# Redesigning a nanobody against an AraC family regulator

The target was an AraC family transcriptional regulator from Phytoactinopolyspora, possibly just one domain of it.

Target sequence: MLDDAIGPDGQPVPDLELDLDVPDYVEHALRIIHKNPTEVISTAQLAQQVSIGERSLQLRFKRHLGVTPMAYVRAVRLDRIREILIDSRPGHGPTLDRISREWGFNHYGHFAAEYRNRFGERPNETLRRRPDATAT

Starting nanobody, numbered sequentially along the chain: EVQLQASGGGLVQPGGSLRLSCAASGIEIIFLTMSWYRQAPGKQREVVATIRVFGNTSYQDSVEGRFTISRDMAKNTVYLQMNSLKPEDTAVYFCNAERIFNPNNNYWGQGTQVTVSS

Folding the sequences together gives this model.
Amino acid sequence: MLDDAIGPDGQPVPDLELDLDVPDYVEHALRIIHKNPTEVISTAQLAQQVSIGERSLQLRFKRHLGVTPMAYVRAVRLDRIREILIDSRPGHGPTLDRISREWGFNHYGHFAAEYRNRFGERPNETLRRRPDATAT
Amino acid sequence: EVQLQASGGGLVQPGGSLRLSCAASGIEIIFLTMSWYRQAPGKQREVVATIRVFGNTSYQDSVEGRFTISRDMAKNTVYLQMNSLKPEDTAVYFCNAERIFNPNNNYWGQGTQVTVSS
């Protein structure tokens, strides 16, 4: 019927020239981050794991996700902490200071600010929230 | 093949709550921007809530503060928690997914009816 896309030299245009068809570096990085977010400690390390340069990974994350790789890593860590806090009861489980350090946050004040920025409440507010026992 | 299965609709009284679920298969939701849309009789389909790959959310003004979009990566599922429901929330609700690296791959679930009436 119609000819395949043919370049000016008479050869088929390879699909590899279409970035939309082959850009799996960021998806590979996302799989690594979501599998073990505490093991990803730098953009350089992550770039090595997906076999591209650090600057290239930064640019691709900014282009496609609007954030840096380490900002994404920290966001995944915050999500995991929130899941733990939602399942916790007061007086049971780790302290907020301990859990923040276990997930790679070195300064509690910075952790609490990032947590509030992402979830709209402080970590201790999440911990004190009870499921509505009368919800229908 | 990518499939989205929406569920959780029903009939509730004003002020009530429902939780909609959208289970994805064929792709992990970590790669998807997911949205809930709704369509009332005689109206166009409109976006209600979106959660992006980074996890940032946005809401239609009329539902902000009452509806919450969230996801569970282990269950590969996106939720819409709808609180303080009003009759104007009555509609068929649809989930939608868009892959961030190929936005022409846009996927729709079947609709689930939400009816809010006395």

Nothing was measured in a lab: every structure and outcome here was computed.

## Ile30Val, Phe31Pro and Ile100Leu

The first design combined Ile30Val and Phe31Pro in CDR1 with Ile100Leu in CDR3, and the predicted effect was strongly negative. The binder's Ile30 and Phe31 had covered a target helix at Glu27, Leu30, Arg31 and His34, while Ile100 only grazed the target's His64 and Leu65. The variant could not be placed reliably. Shrinking both CDR1 side chains may have removed too much packing, though no replacement was isolated.

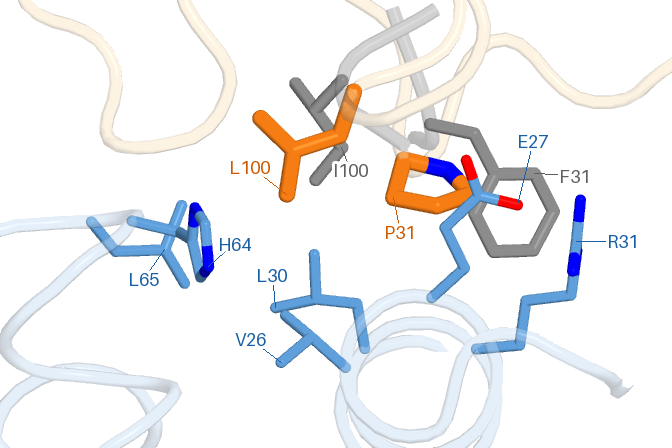
Phe31Pro and Ile100Leu near target Glu27, Leu30, Arg31, His64 and Leu65, with old side chains gray, new ones orange and target residues blue. Dashes in these pictures mark polar contacts in a single prediction; the description keeps to bonds found in a majority of the models.

## Glu28Leu

Glu28Leu, in CDR1, was predicted to weaken binding. The glutamate had formed a salt bridge with the target's Arg31. Leucine, which has no charge to offer an arginine, found no lasting contact in exchange.

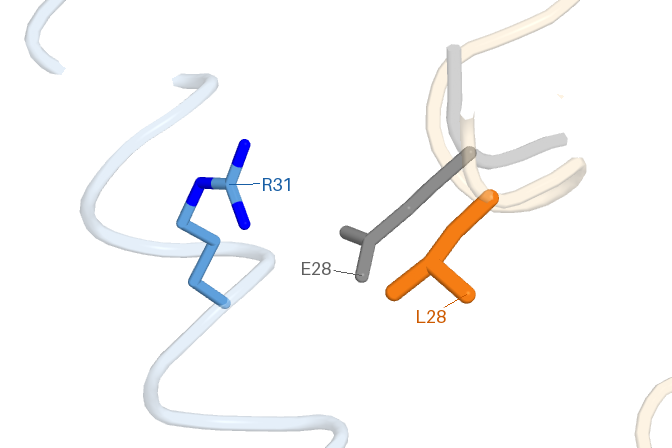
Glu28Leu beside target Arg31.

## Ile30Pro, Phe31Tyr and Phe54His

Pairing Ile30Pro and Phe31Tyr with Phe54His in CDR2 was predicted to weaken binding sharply. The binder's Phe54 had rested against the target's Val67, Tyr72 and Ala75, with its backbone hydrogen-bonded to Arg118. No dependable complex emerged. The more polar histidine may have suited that greasy patch poorly, or the CDR1 changes may have disturbed their helix contacts.

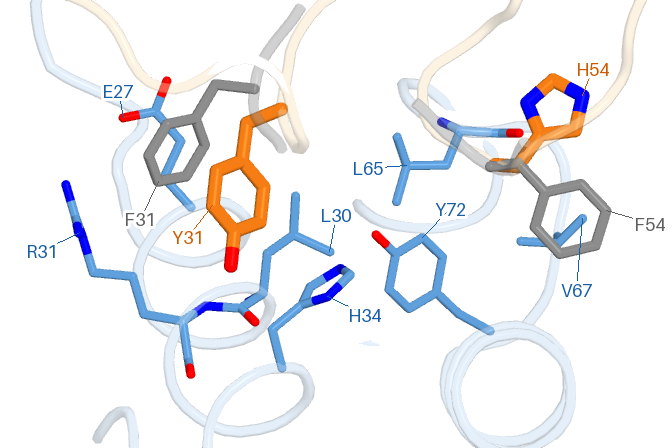
Phe31Tyr and Phe54His, overlaid on the earlier pose, near target Glu27, Leu30, Arg31, Val67 and Tyr72.

## Ile30Tyr, Val53Ile and Phe54Pro

For Ile30Tyr with the CDR2 replacements Val53Ile and Phe54Pro, the predicted effect was positive. Tyr30 kept isoleucine's contacts with the target's Arg31 and His34 and also reached Leu30. Ile53, like valine, sat against the target's Leu65 and Tyr72. Pro54 traded the target's Ala75 for Leu65 while keeping Val67, Tyr72 and the backbone hydrogen bond to Arg118.

Broader packing plausibly outweighed the loss of the binder's Glu28 salt bridge in this model, although the credit could not be divided. All three replacements were carried forward as the best design so far.

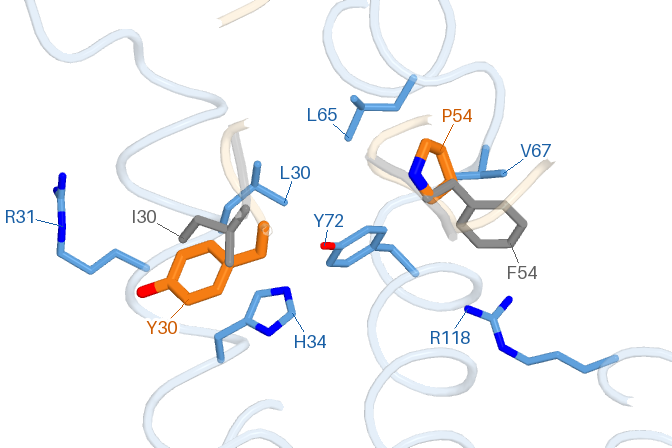
Phe54Pro and Ile30Tyr with target Leu30, Arg31, His34, Leu65, Val67, Tyr72 and Arg118.

## Tyr30Phe, Ile53Leu, Arg99Lys and Tyr107Lys

Predicted binding fell steeply with Tyr30Phe, Ile53Leu and the CDR3 replacements Arg99Lys and Tyr107Lys. The binder's Tyr30 and Ile53 had supplied packing, Arg99 had formed a salt bridge with the target's Glu27, and Tyr107 had no regular partner. Although the changes at the contacting positions were chemically mild, the variant had no trustworthy placement, leaving the cause unclear.

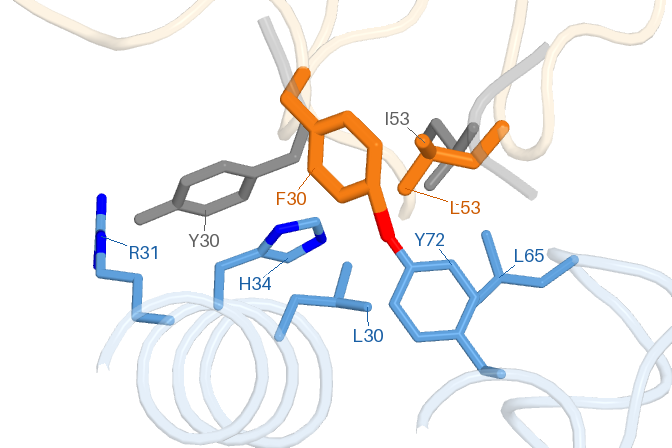
Tyr30Phe and Ile53Leu near target Leu30, Arg31, His34, Leu65 and Tyr72.

## Tyr30Phe, Phe101Leu and Tyr107Asp

Tyr30Phe, joined by Phe101Leu and Tyr107Asp in CDR3, had a large negative predicted effect. The binder's Phe101 had lain against the target's Asp24, Val26, Glu27 and His64. The smaller leucine may have filled that space less well, but the new complex was too uncertain to read, and Tyr30Phe was shared with the previous design.

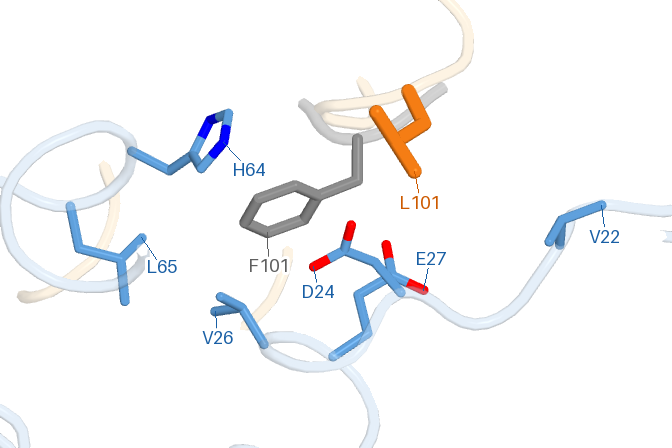
Phe101Leu, overlaid on the earlier pose, among target Asp24, Val26, Glu27 and His64.

## Tyr30Asp, Phe31Leu, Ile53Leu and Phe101Pro

Together, Tyr30Asp, Phe31Leu, Ile53Leu and Phe101Pro were expected to weaken binding greatly. The aromatic rings at binder positions 30, 31 and 101 had all leaned on the helix carrying the target's Glu27. Removing them at once probably cost too much contact surface, and no convincing binding mode remained.

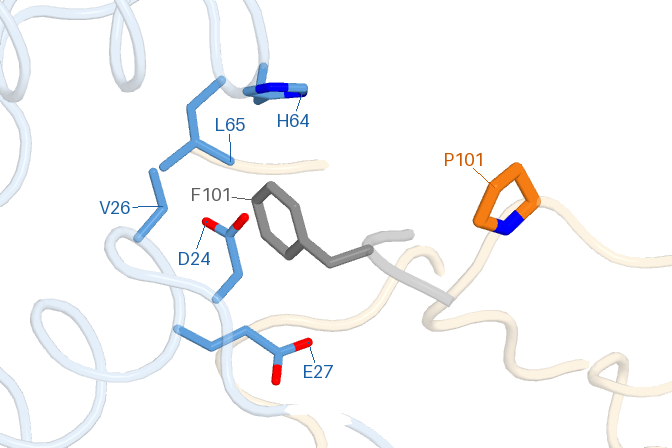
Phe101Pro, overlaid on the earlier pose, near target Asp24, Val26, Glu27 and His64.

## Asn102Trp

On its own, Asn102Trp in CDR3 was predicted to weaken binding severely. Asparagine had just brushed Leu20 in a target loop. Tryptophan instead met the target's Leu65 and Gly66, with the nanobody bound in a different orientation. The broad, rigid ring may not have fitted beside the loop.

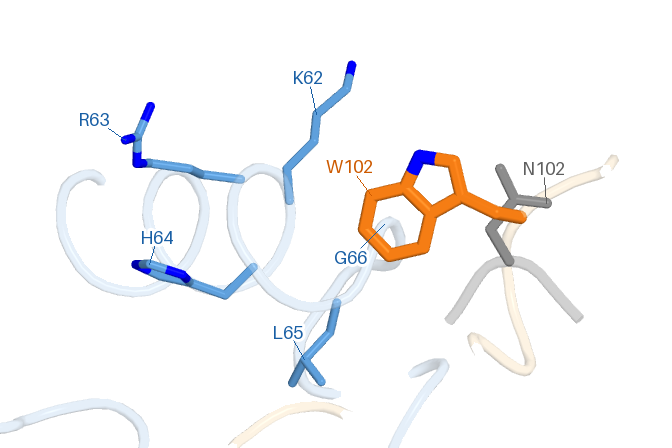
Asn102Trp near target His64, Leu65 and Gly66, with the old binder overlaid on the new pose.

## Tyr30Phe

The predicted effect of Tyr30Phe alone was strongly negative. The nanobody changed position, and the ring moved from the target's Leu30, Arg31 and His34 to Glu27 and Leu30.

Only a hydroxyl had been removed, and the contacts did not explain why it mattered: no hydrogen bond had been seen for it, and isoleucine had served here at the start. This replacement may also have contributed to the losses in both earlier designs containing it.

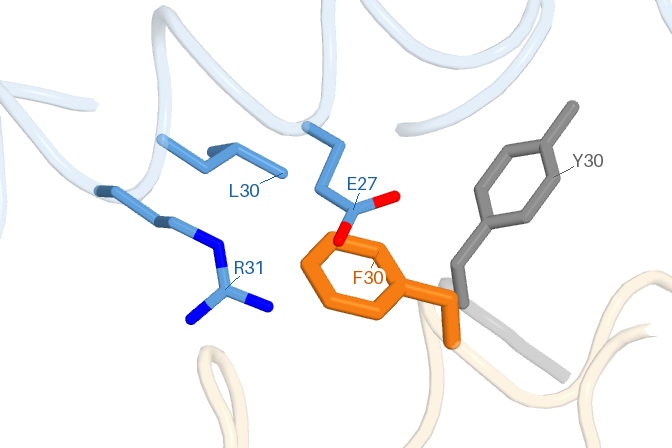
Tyr30Phe near target Glu27, Leu30 and Arg31, with the old binder overlaid on the new pose.

## Tyr30Thr, Ile53Met and Asn102Tyr

A large drop in predicted binding followed Tyr30Thr, Ile53Met and Asn102Tyr, and the variant's position on the target was unresolved. Threonine was probably too short to span the target's Leu30, Arg31 and His34 as tyrosine had. The more flexible methionine in CDR2 or the added bulk in CDR3 could also have contributed.

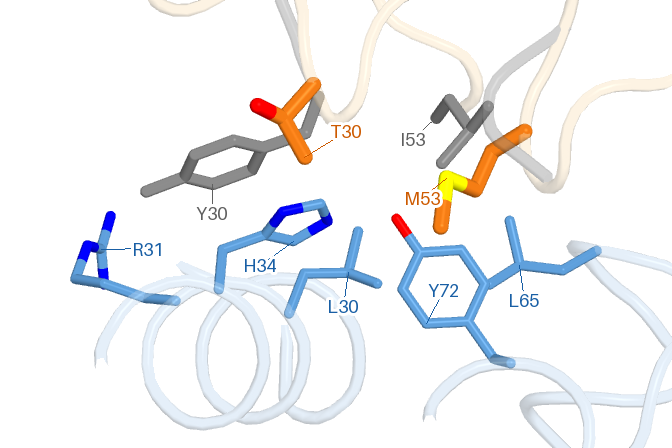
Ile53Met and Tyr30Thr, overlaid on the earlier pose, near target Leu30, Arg31, His34, Leu65 and Tyr72.

## Phe31Gln, Pro54Thr, Arg99Ser and Phe101Lys

Phe31Gln, Pro54Thr, Arg99Ser and Phe101Lys were predicted to weaken binding considerably. Gln31 only skimmed the target's Glu27, giving up phenylalanine's contacts with Leu30 and Arg31. Thr54 kept the backbone hydrogen bond but lost the target's Tyr72, and Ser99 no longer reached Glu27.

Lys101 took over the salt bridge to that glutamate but left the target's Asp24, Val26 and His64. The binder's Ile100 gained contacts with the target's Pro23, Val26 and Glu27, apparently too little to make up for the packing lost elsewhere.

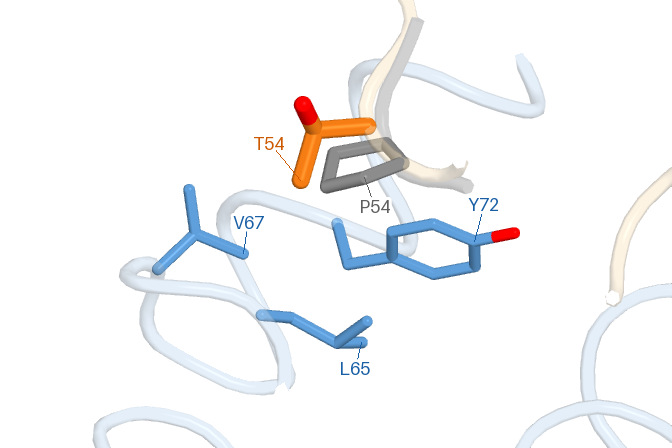
Pro54Thr beside target Leu65, Val67 and Tyr72.

## Arg99Lys, Phe101Asn, Asn102Phe and Asn105Leu

The CDR3 replacements Arg99Lys, Phe101Asn, Asn102Phe and Asn105Leu left predicted binding about the same. Lys99 preserved the salt bridge with the target's Glu27. Asn101 gave up Val26 and Glu27 on the target but hydrogen-bonded to Asp24 and His64. Phe102 settled against the target's Leu20, while position 105 still had no steady partner.

The binder's Ile100 also picked up the target's Val26 and Leu65, so the new contacts may have balanced the loss of the Phe101 ring. The replacements were not kept.

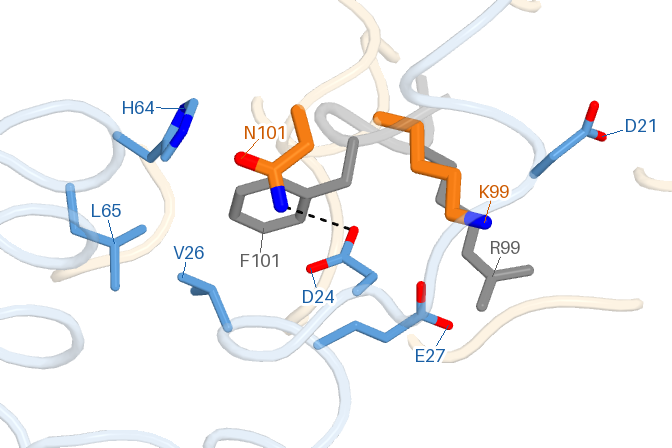
Phe101Asn and Arg99Lys near target Asp24, Val26, Glu27 and His64.

## Gly55Tyr, Arg99Pro, Phe101Asn and Tyr107Glu

With Gly55Tyr in CDR2 plus Arg99Pro, Phe101Asn and Tyr107Glu, the predicted effect was heavily negative. No reliable complex was obtained. The binder's Gly55 had lightly touched the target's Arg118, where tyrosine might have been crowded, and proline could not maintain the salt bridge to the target's Glu27. Asn101 had just been tolerated in other company, making it a less likely sole cause.

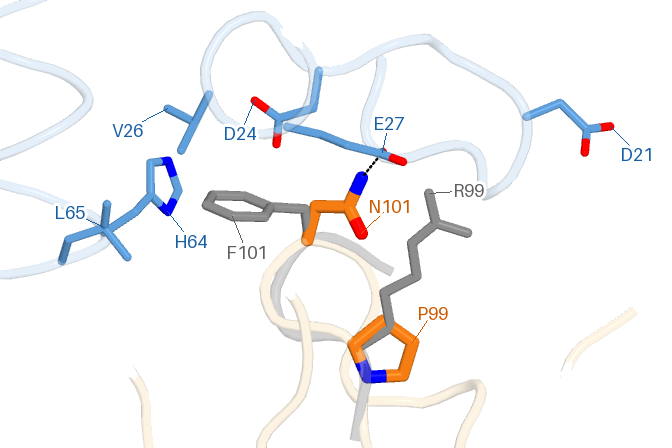
Phe101Asn and Arg99Pro near target Asp24, Val26, Glu27 and His64.

## Pro103Arg

The single CDR3 replacement Pro103Arg was predicted to strengthen binding. Proline had made no consistent contact, whereas arginine lay against the target's Leu20. Its long side chain probably supplied the reach, and removing proline may also have loosened the loop. With Arg103, this became the best design so far.

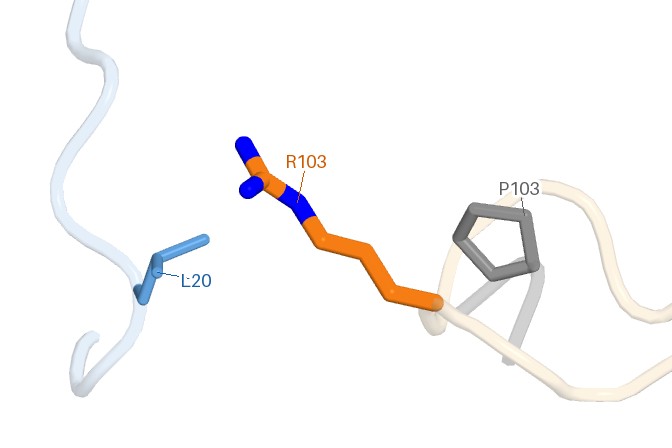
Pro103Arg beside target Leu20.

## Phe31Leu, Arg99Tyr, Ile100Ser and Asn102Arg

The predicted effect of Phe31Leu, Arg99Tyr, Ile100Ser and Asn102Arg was positive. Asn102 had by then lost steady contact, but Arg102 hydrogen-bonded to the target backbone at Leu16, Asp19, Leu20 and Val22 and nestled against Glu17, Asp19, Leu20 and Val22 through Asp24. Arginine can donate hydrogen bonds to several backbone carbonyls at once, and its charge suits such an acidic stretch.

Tyr99 replaced the salt bridge to the target's Glu27 with a hydrogen bond and stayed packed against it. Leu31 kept the target's Glu27 and Leu30 but lost Arg31. Ser100, like isoleucine, only grazed the target's His64, and the binder's Phe101 gained the target's Leu30.

Arg102 looked like the main contributor, though it was never tried alone. All four replacements entered the best design so far.

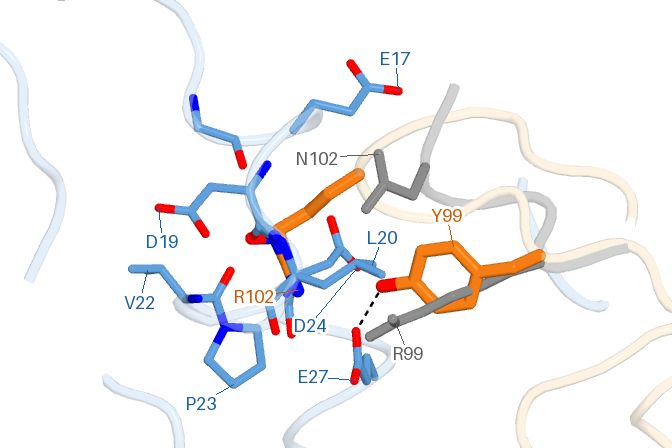
Asn102Arg and Arg99Tyr with target Leu16, Asp19, Leu20, Val22, Asp24 and Glu27, the old binder overlaid on the new pose.

## Arg103Lys

Arg103Lys made no appreciable difference to predicted binding. Lysine kept the charge but lost arginine's contact with the target's Leu20, suggesting that this contact was dispensable once Arg102 held the loop. Arg103 was retained.

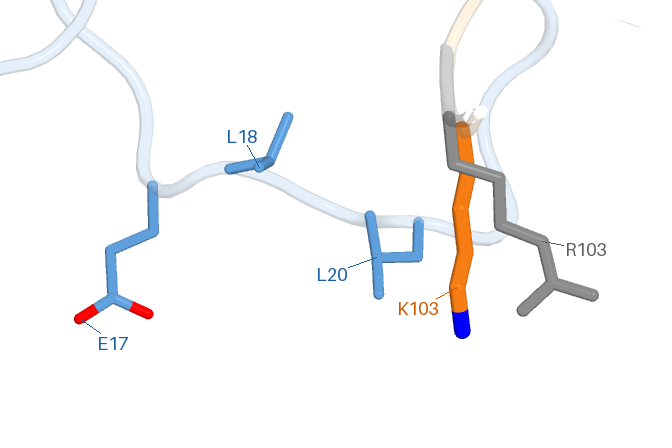
Arg103Lys near target Glu17, Leu18 and Leu20.

## What the target wants from a binder

The best design overall carried Ile30Tyr, Phe31Leu, Val53Ile, Phe54Pro, Arg99Tyr, Ile100Ser, Asn102Arg and Pro103Arg. It was predicted to bind far more strongly than the starting nanobody, with a confidently modelled interface.

Its sequence: EVQLQASGGGLVQPGGSLRLSCAASGIEIYLLTMSWYRQAPGKQREVVATIRIPGNTSYQDSVEGRFTISRDMAKNTVYLQMNSLKPEDTAVYFCNAEYSFRRNNNYWGQGTQVTVSS

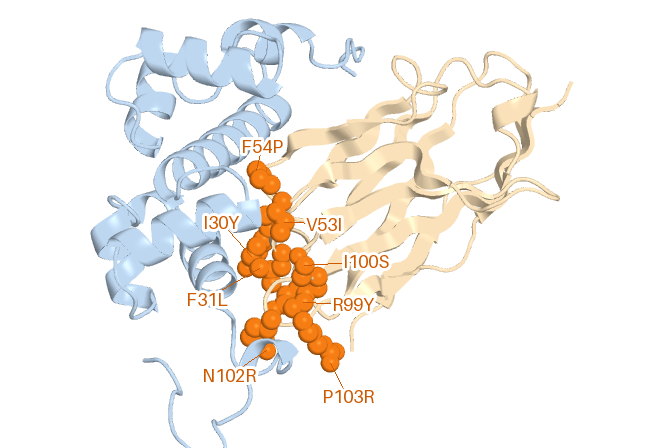
The whole complex, with the target pale blue, the binder pale orange and side chains changed from the start shown as orange spheres.

Along the target helix from Glu27 to His34, the predictions favored tyrosine at binder position 30 and a hydrophobic side chain, leucine or phenylalanine, at 31. They also favored keeping the binder's Glu28, whose salt bridge to the target's Arg31 was present again in the final model. At the target's Leu65 and Tyr72, they favored compact hydrophobic residues, the binder's Ile53 and Pro54, with the latter's backbone bonded to the target's Arg118.

In CDR3, the predictions favored a partner for the target's Glu27 at position 99, either charged or hydrogen-bonding. At 101 they supported phenylalanine, with asparagine tolerated in one combination. For the target's acidic stretch from Leu16 to Asp24, they favored arginine at binder position 102, with arginine or lysine at 103.

The replacements to avoid, on these predictions, were Tyr30Phe, Asn102Trp and, less severely, Glu28Leu, along with combinations that stripped away several packing contacts at once.